Q: The target is an acyl carrier protein from Bacillota: MITDVVKGIIAEVIGHGDPNEVSTSMDFEDDLQMDEDDLVEVLEALEAEYDIDLVNLDYSQFKKVKHLISYLKEIL
The starting binder is a nanobody, numbered sequentially along its chain: QVQLVESGGGLVRTGGSLRLSCAASGSTSRIKFRKWYRQAPGLQREWIATIQSSGRIYYASSVEGRFTGSRENEETVYLYLNNLEPEDTAVYYCEVRLRGSYVTYWGQGTQVTVSS

Predicted starting complex, target first:
Amino acid sequence: MITDVVKGIIAEVIGHGDPNEVSTSMDFEDDLQMDEDDLVEVLEALEAEYDIDLVNLDYSQFKKVKHLISYLKEIL
Amino acid sequence: QVQLVESGGGLVRTGGSLRLSCAASGSTSRIKFRKWYRQAPGLQREWIATIQSSGRIYYASSVEGRFTGSRENEETVYLYLNNLEPEDTAVYYCEVRLRGSYVTYWGQGTQVTVSS
Repeated sequence: MITDVVKGIIAEVIGHGDPNEVSTSMDFEDDLQMDEDDLVEVLEALEAEYDIDLVNLDYSQFKKVKHLISYLKEIL
Repeated sequence: QVQLVESGGGLVRTGGSLRLSCAASGSTSRIKFRKWYRQAPGLQREWIATIQSSGRIYYASSVEGRFTGSRENEETVYLYLNNLEPEDTAVYYCEVRLRGSYVTYWGQGTQVTVSS
């Protein structure tokens, strides 16, 4: 499922050993304390996973984990 | 390139405490985070804690409240093990991840044995 893939990639980027601790309601910056480089790393991993283009978007639209998941569900 | 040495393990009674150390050498300024794992005989490795170079720390629920991580500098992180129980008996490993790399580095581990 897309949700599980996104949670797994985020957990890997921040070093959390339990992807289930990544809630879809979390903010990338405020809750996960990710900077732009971290978010770009997540997007790059998703580009590789799904063979899509994400880093050229205005990714400021992805404030919360669920925003990224919803976008992916729309285009996949 | 990074080399890691875990230390601080030993034999301790139930309720006791130990301080584990993960000392890194080489490209230590590139370290993104260090993870602590443990492995008891016949079991899979279990993630315990992550210490980010930024200072943020994550804990597995099984050890939260009893174990405390800290970052001393770019070279060394600690894991304080408190209120130890026999089920904490394991070899404890430190794993390093560098920025921009999928490659991780591991030490040889340090044995923790908790007697009843």
Where do they meet?

A: At an acidic patch of the target, spanning helical residues such as Glu12, Asp37, Asp38, Glu41 and Glu44 and a loop through Gly15 and His16. All three of the binder's CDR loops take part, along with framework Trp47. Every structure and outcome here is a model's prediction, untested by experiment.

Q: How should a variant with Y58F and G100R rank against the starting design?

A: Above it in predicted binding, so it becomes the parent, the design to beat. In CDR2, Phe58 keeps tyrosine's packing against the target's Ile14 and His16 and adds Gly15. In CDR3, Arg100 forms a salt bridge with the target's Asp37, where glycine made no lasting contact. The binder's Arg56 also gains a backbone hydrogen bond to the target's Leu32. Either mutation could be responsible.

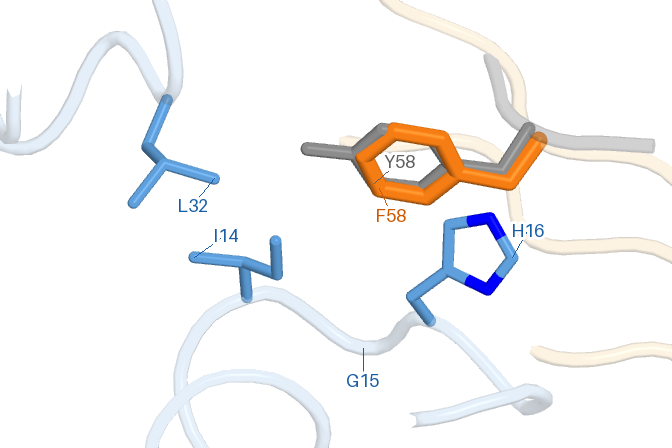
Y58F by the target's Ile14, Gly15, His16 and Leu32, with the old side chain gray, the new one orange and target residues blue. In every panel, a dashed line is a polar contact in that particular model; the text follows the consensus of the predictions, so the two can differ.

Q: Before I order K32R with R56K, is it expected to hurt binding?

A: Yes, predicted binding suffers. In CDR1, Arg32 keeps the salt bridge to the target's Asp38 but loses the one to Glu41 and a hydrogen bond to Val13's backbone. Lys56 still touches the target's Gln33 but gives up arginine's bonds to the Asp31 and Leu32 backbone. Both swaps preserve charge, so side-chain shape seems to matter.

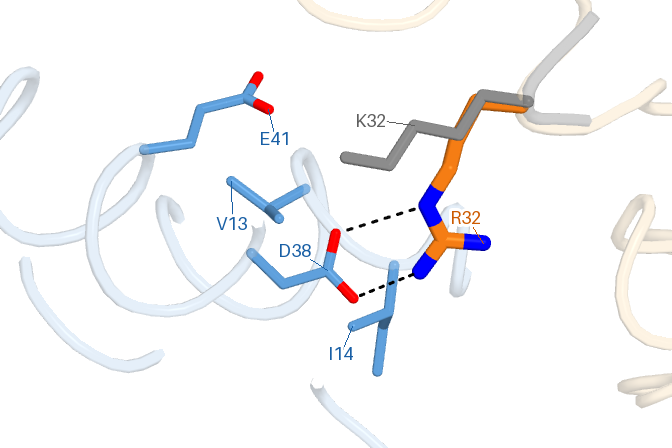
K32R by the target's Val13, Ile14, Asp38 and Glu41.

Q: Judge F33W: does predicted binding drop?

A: No, it holds about steady, and the parent stays. In CDR1, tryptophan adds hydrogen bonds to the target's Glu12 and Val13 backbone but loses phenylalanine's packing on Ile14. The binder's Lys35 and Arg97 gain salt bridges to Glu12, while its Lys32 loses the Val13 bond. These changes may cancel.

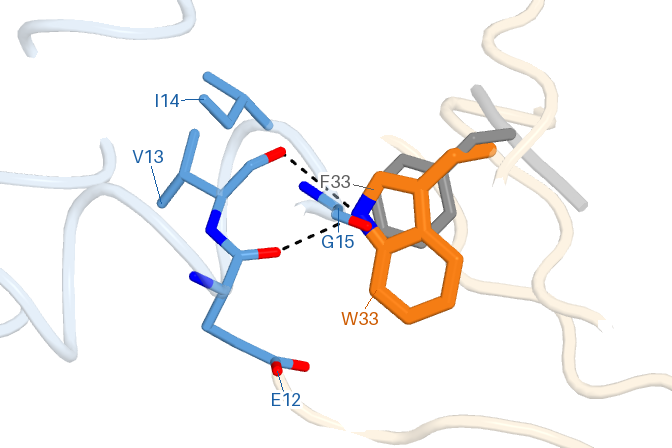
F33W by the target's Glu12, Val13, Ile14 and Gly15.

Q: Where should R97Q rank against the parent?

A: Far below it in the predictions. Arg97, in CDR3, pairs with the target's Glu41 and hydrogen-bonds to Glu12's backbone. Neutral glutamine holds neither, suggesting that this acidic spot needs a positive charge.

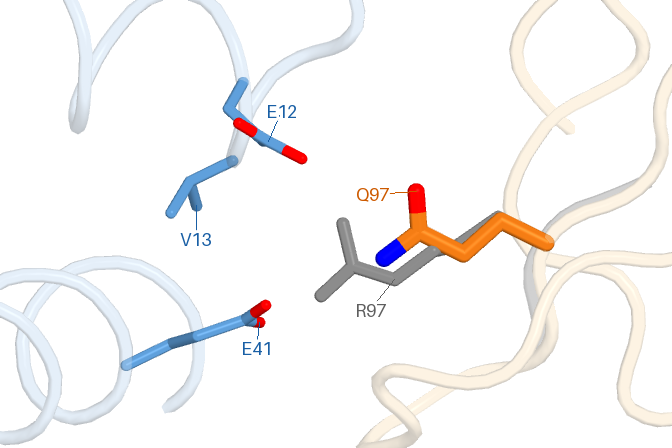
R97Q by the target's Glu12, Val13 and Glu41.

Q: Would T50S with R56L be expected to cost binding?

A: Yes, it is predicted to bind less well. In CDR2, Ser50 keeps the hydrogen bond to the target's Gly15 backbone but, lacking threonine's methyl group, loses the packing there. Leu56 rests against the target's Gln33, yet its nonpolar side chain cannot bond to Asp31 or Leu32. The two costs cannot be separated.

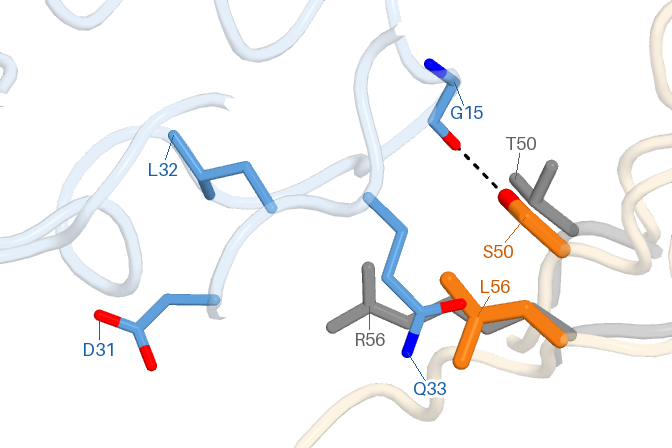
T50S and R56L by the target's Gly15, Asp31, Leu32 and Gln33.

Q: Does predicted binding fall with K32D and R97Y?

A: Yes, steeply. Asp32 loses lysine's hold on the target's Val13, Asp38 and Glu41, and brings negative charge to an acidic surface. Tyr97 hydrogen-bonds to the target's Glu12, but the Glu41 salt bridge is gone. The binder shifts, rearranging its Arg56 contacts and breaking its Arg100 bridge to the target's Asp37.

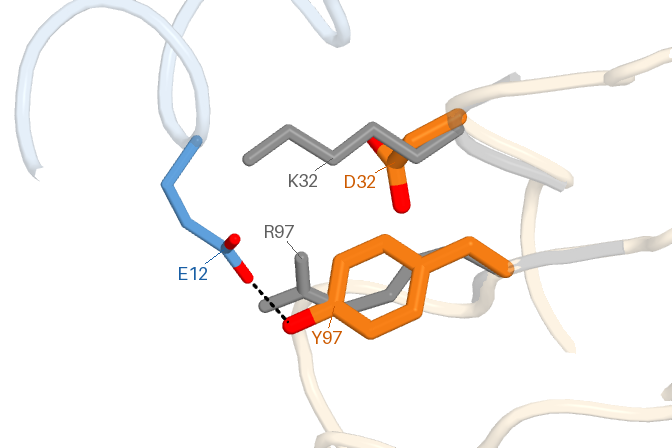
K32D and R97Y by the target's Glu12, with the old binder laid onto the new pose.

Q: How should R56L with F58S compare with the parent?

A: It ranks lower in predicted binding. Leu56 packs against the target's Leu32 and Gln33, again without arginine's backbone bonds. Small Ser58 touches only His16, giving up the ring's cover of Ile14 and Gly15. New hydrogen bonds from the binder's Gln52 and Ser54 apparently cannot compensate.

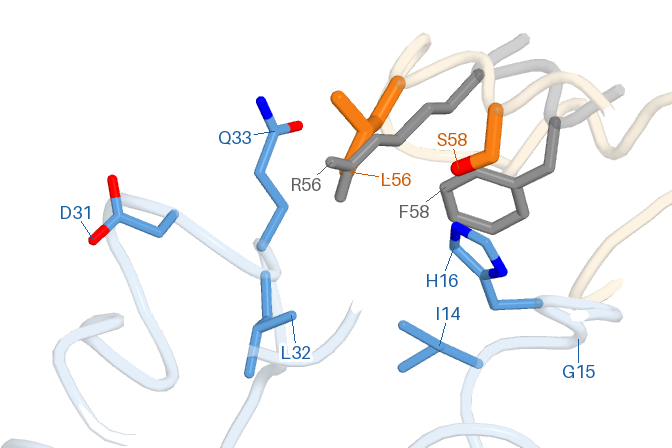
R56L and F58S by the target's Ile14 to His16 and Asp31 to Gln33.

Q: If I order F33W with K35R, should I expect binding to suffer?

A: No, the pair is predicted to help, and this variant becomes the parent. Trp33 bonds to the target's Glu12 and Val13 backbone, now retaining the Ile14 and Gly15 packing. Arg35, in CDR1, keeps lysine's contact with Gly15 and adds a salt bridge to Glu12, although the binder's Glu95 now lies near that like charge. Since F33W alone is neutral, K35R appears to make the difference, at least alongside tryptophan.

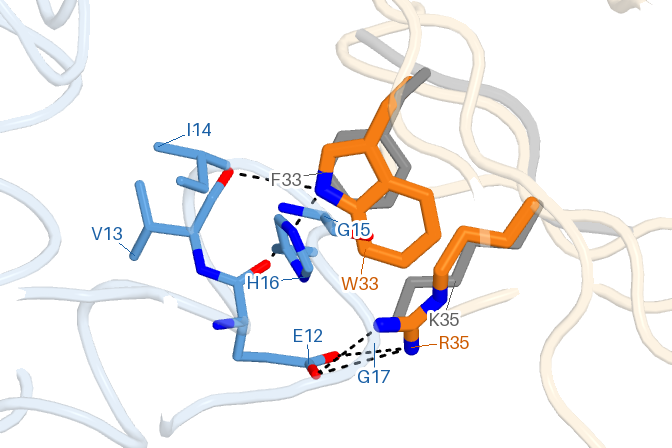
F33W and K35R by the target's Glu12 through Gly17.

Q: Judge R97K: is there a drop in predicted binding?

A: No, it climbs, making this the new parent. Lysine keeps the salt bridge to the target's Glu41 and releases the one arginine makes to Glu12 in the parent. The binder's Arg35 gains a hydrogen bond to Gly15's backbone, while its Lys32 loses Glu41. The smaller cation may let its neighbours settle, but the contacts do not clearly explain the gain.

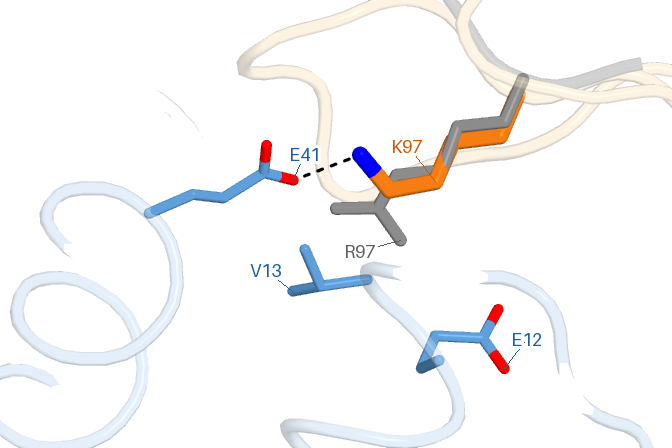
R97K by the target's Glu12, Val13 and Glu41.

Q: Where should W33I stand against this parent?

A: Far below it, by prediction. Isoleucine still packs against the target's Ile14 and Gly15 but has no ring NH to offer the Glu12 and Val13 backbone. The binder's Arg35 and Phe58 also lose contacts with Gly15. Hydrophobic character alone seems insufficient.

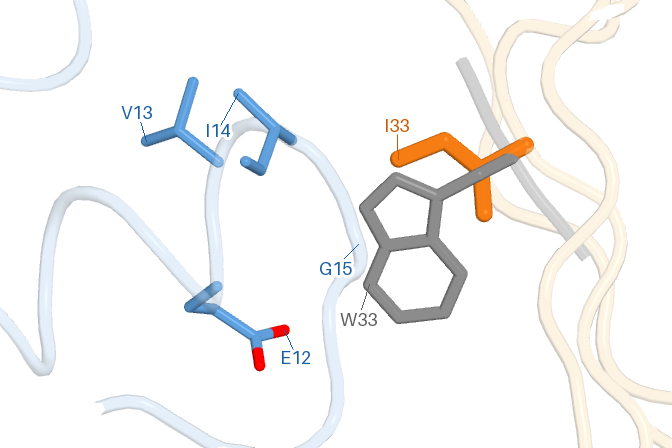
W33I by the target's Glu12, Val13, Ile14 and Gly15.

Q: Is K32R with R100K expected to do harm?

A: No, it is predicted to be essentially neutral, so the parent stays. Arg32 pairs with the target's Asp38 just as lysine does. Lys100 keeps Asp37 and a backbone bond to Glu41 but loses arginine's bridge to Glu44. The binder's Arg99 picks up Asp37, perhaps offsetting that.

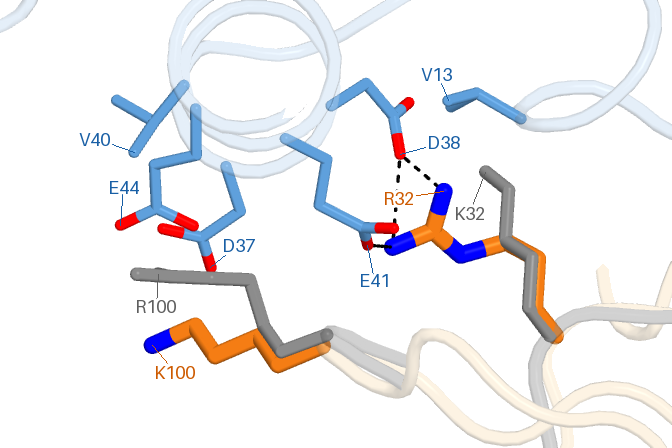
K32R and R100K by the target's Asp37, Asp38, Glu41 and Glu44.

Q: Does Y102F lower predicted binding?

A: No, it stays about level, and the mutation is not kept. Removing this CDR3 hydroxyl loses a hydrogen bond to the target's Glu44, while the ring still lies against Ala45. That bond seems to contribute little.

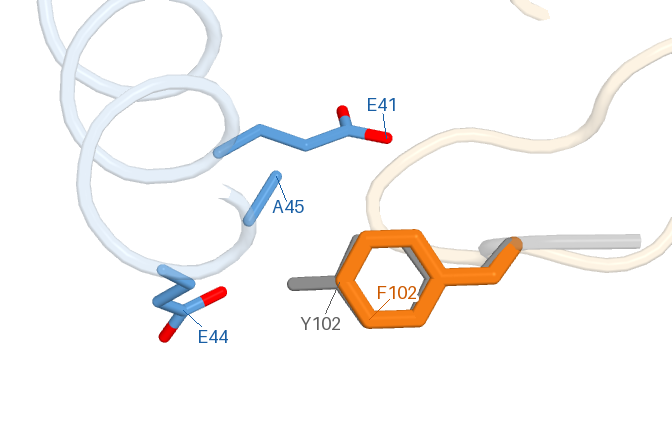
Y102F by the target's Glu41, Glu44 and Ala45.

Q: How should W33F rank?

A: Below the parent in predicted binding. Phenylalanine preserves the packing on the target's Ile14 and Gly15, but the Glu12 and Val13 backbone bonds vanish, as does the binder's Arg35 bond to Gly15. The two rings tie earlier, so tryptophan's advantage probably depends on its new neighbours, Arg35 and Lys97.

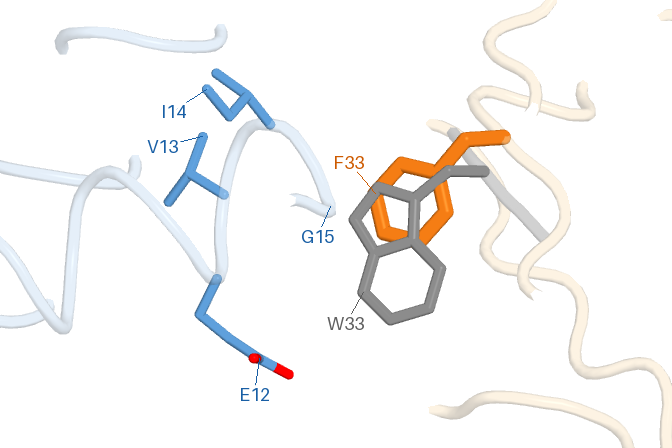
W33F by the target's Glu12, Val13, Ile14 and Gly15.

Q: Before K97Y with Y102N goes on my order sheet, is it expected to hurt?

A: Yes, predicted binding suffers badly. Tyr97 replaces the salt bridge to the target's Glu41 with a hydrogen bond, and short Asn102 loses both Glu44 and Ala45. Either could matter, though the result fits the earlier losses with an uncharged residue at 97.

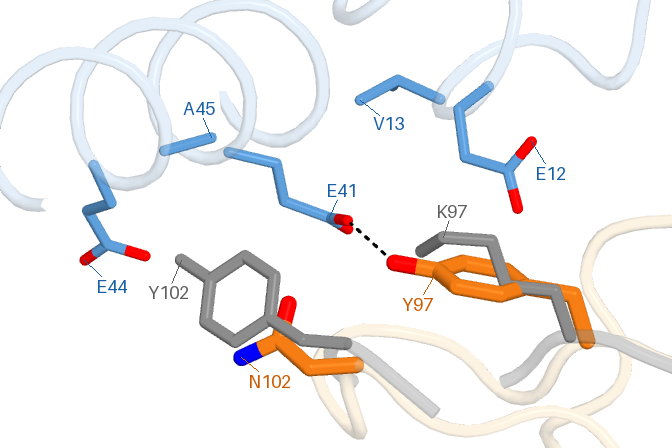
K97Y and Y102N by the target's Glu12, Glu41, Glu44 and Ala45.

Q: Judge W33K: does predicted binding decline?

A: Yes, sharply. The variant has no reliable modelled pose, so its contacts cannot be read. A flexible, charged chain is presumably a poor substitute for a broad ring against the target's Glu12 to Gly15 stretch.

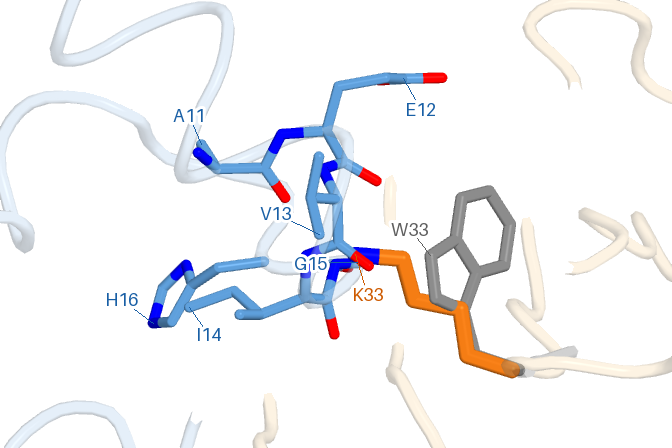
W33K by the target's Ala11 through His16, with the variant laid onto the earlier design's pose.

Q: Where should K32N with R100D fall relative to the parent?

A: Below it in the predictions. Asn32 trades the salt bridge to the target's Asp38 for a hydrogen bond to Val13's backbone. Asp100 loses the bridges to Asp37 and Glu44 and only grazes Glu41. Both mutations remove positive charge facing acidic residues, the likely cause.

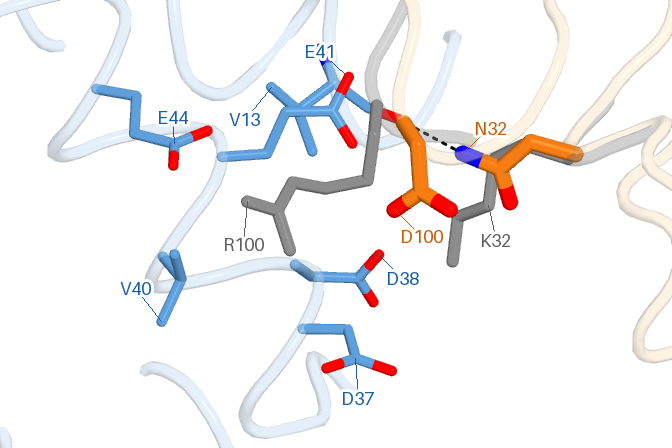
K32N and R100D by the target's Val13, Asp37, Asp38, Glu41 and Glu44.

Q: Which design comes out best overall?

A: The one carrying F33W, K35R, Y58F, R97K and G100R, which has a confidently modelled interface and is predicted to bind far better than the start: QVQLVESGGGLVRTGGSLRLSCAASGSTSRIKWRRWYRQAPGLQREWIATIQSSGRIFYASSVEGRFTGSRENEETVYLYLNNLEPEDTAVYYCEVKLRRSYVTYWGQGTQVTVSS

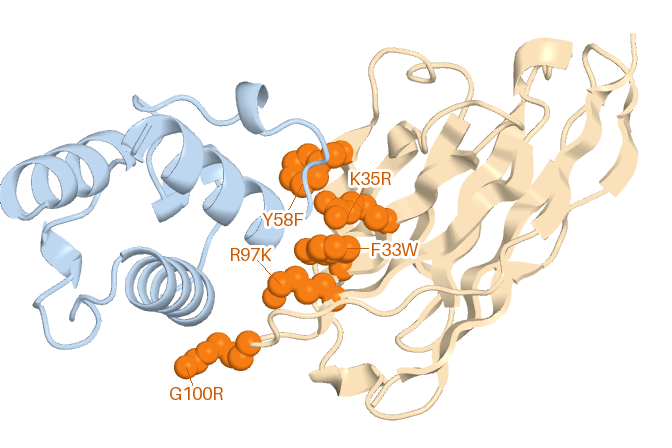
The whole final complex, with the target pale blue, the binder pale orange and side chains that differ from the start as orange spheres.

Q: What does this target want from a binder?

A: The predictions favor positive charges facing its acidic helices: binder Lys97 at Glu41, Arg35 at Glu12, Lys32 at Asp38, and Arg100 at Asp37 and Glu44. Swapping the cations at 32 and 100 together is tolerated in the best design.

They also favor a close fit along the target's Glu12 to Gly17 stretch, where binder Trp33 combines packing with backbone hydrogen bonds, supported by Trp47, Thr50, Gln52 and Phe58. Binder Arg56, which bonds to the target's Asp31 and Leu32 backbone, and a ring at 102 against Ala45 look worth keeping, though they are lost only in paired mutations.

Above all, the predictions argue against an uncharged residue at binder position 97 or a nonaromatic one at 33. Acidic residues at 32 or 100 and smaller side chains at 50 or 58 also look unfavorable, on the weaker evidence of pairs.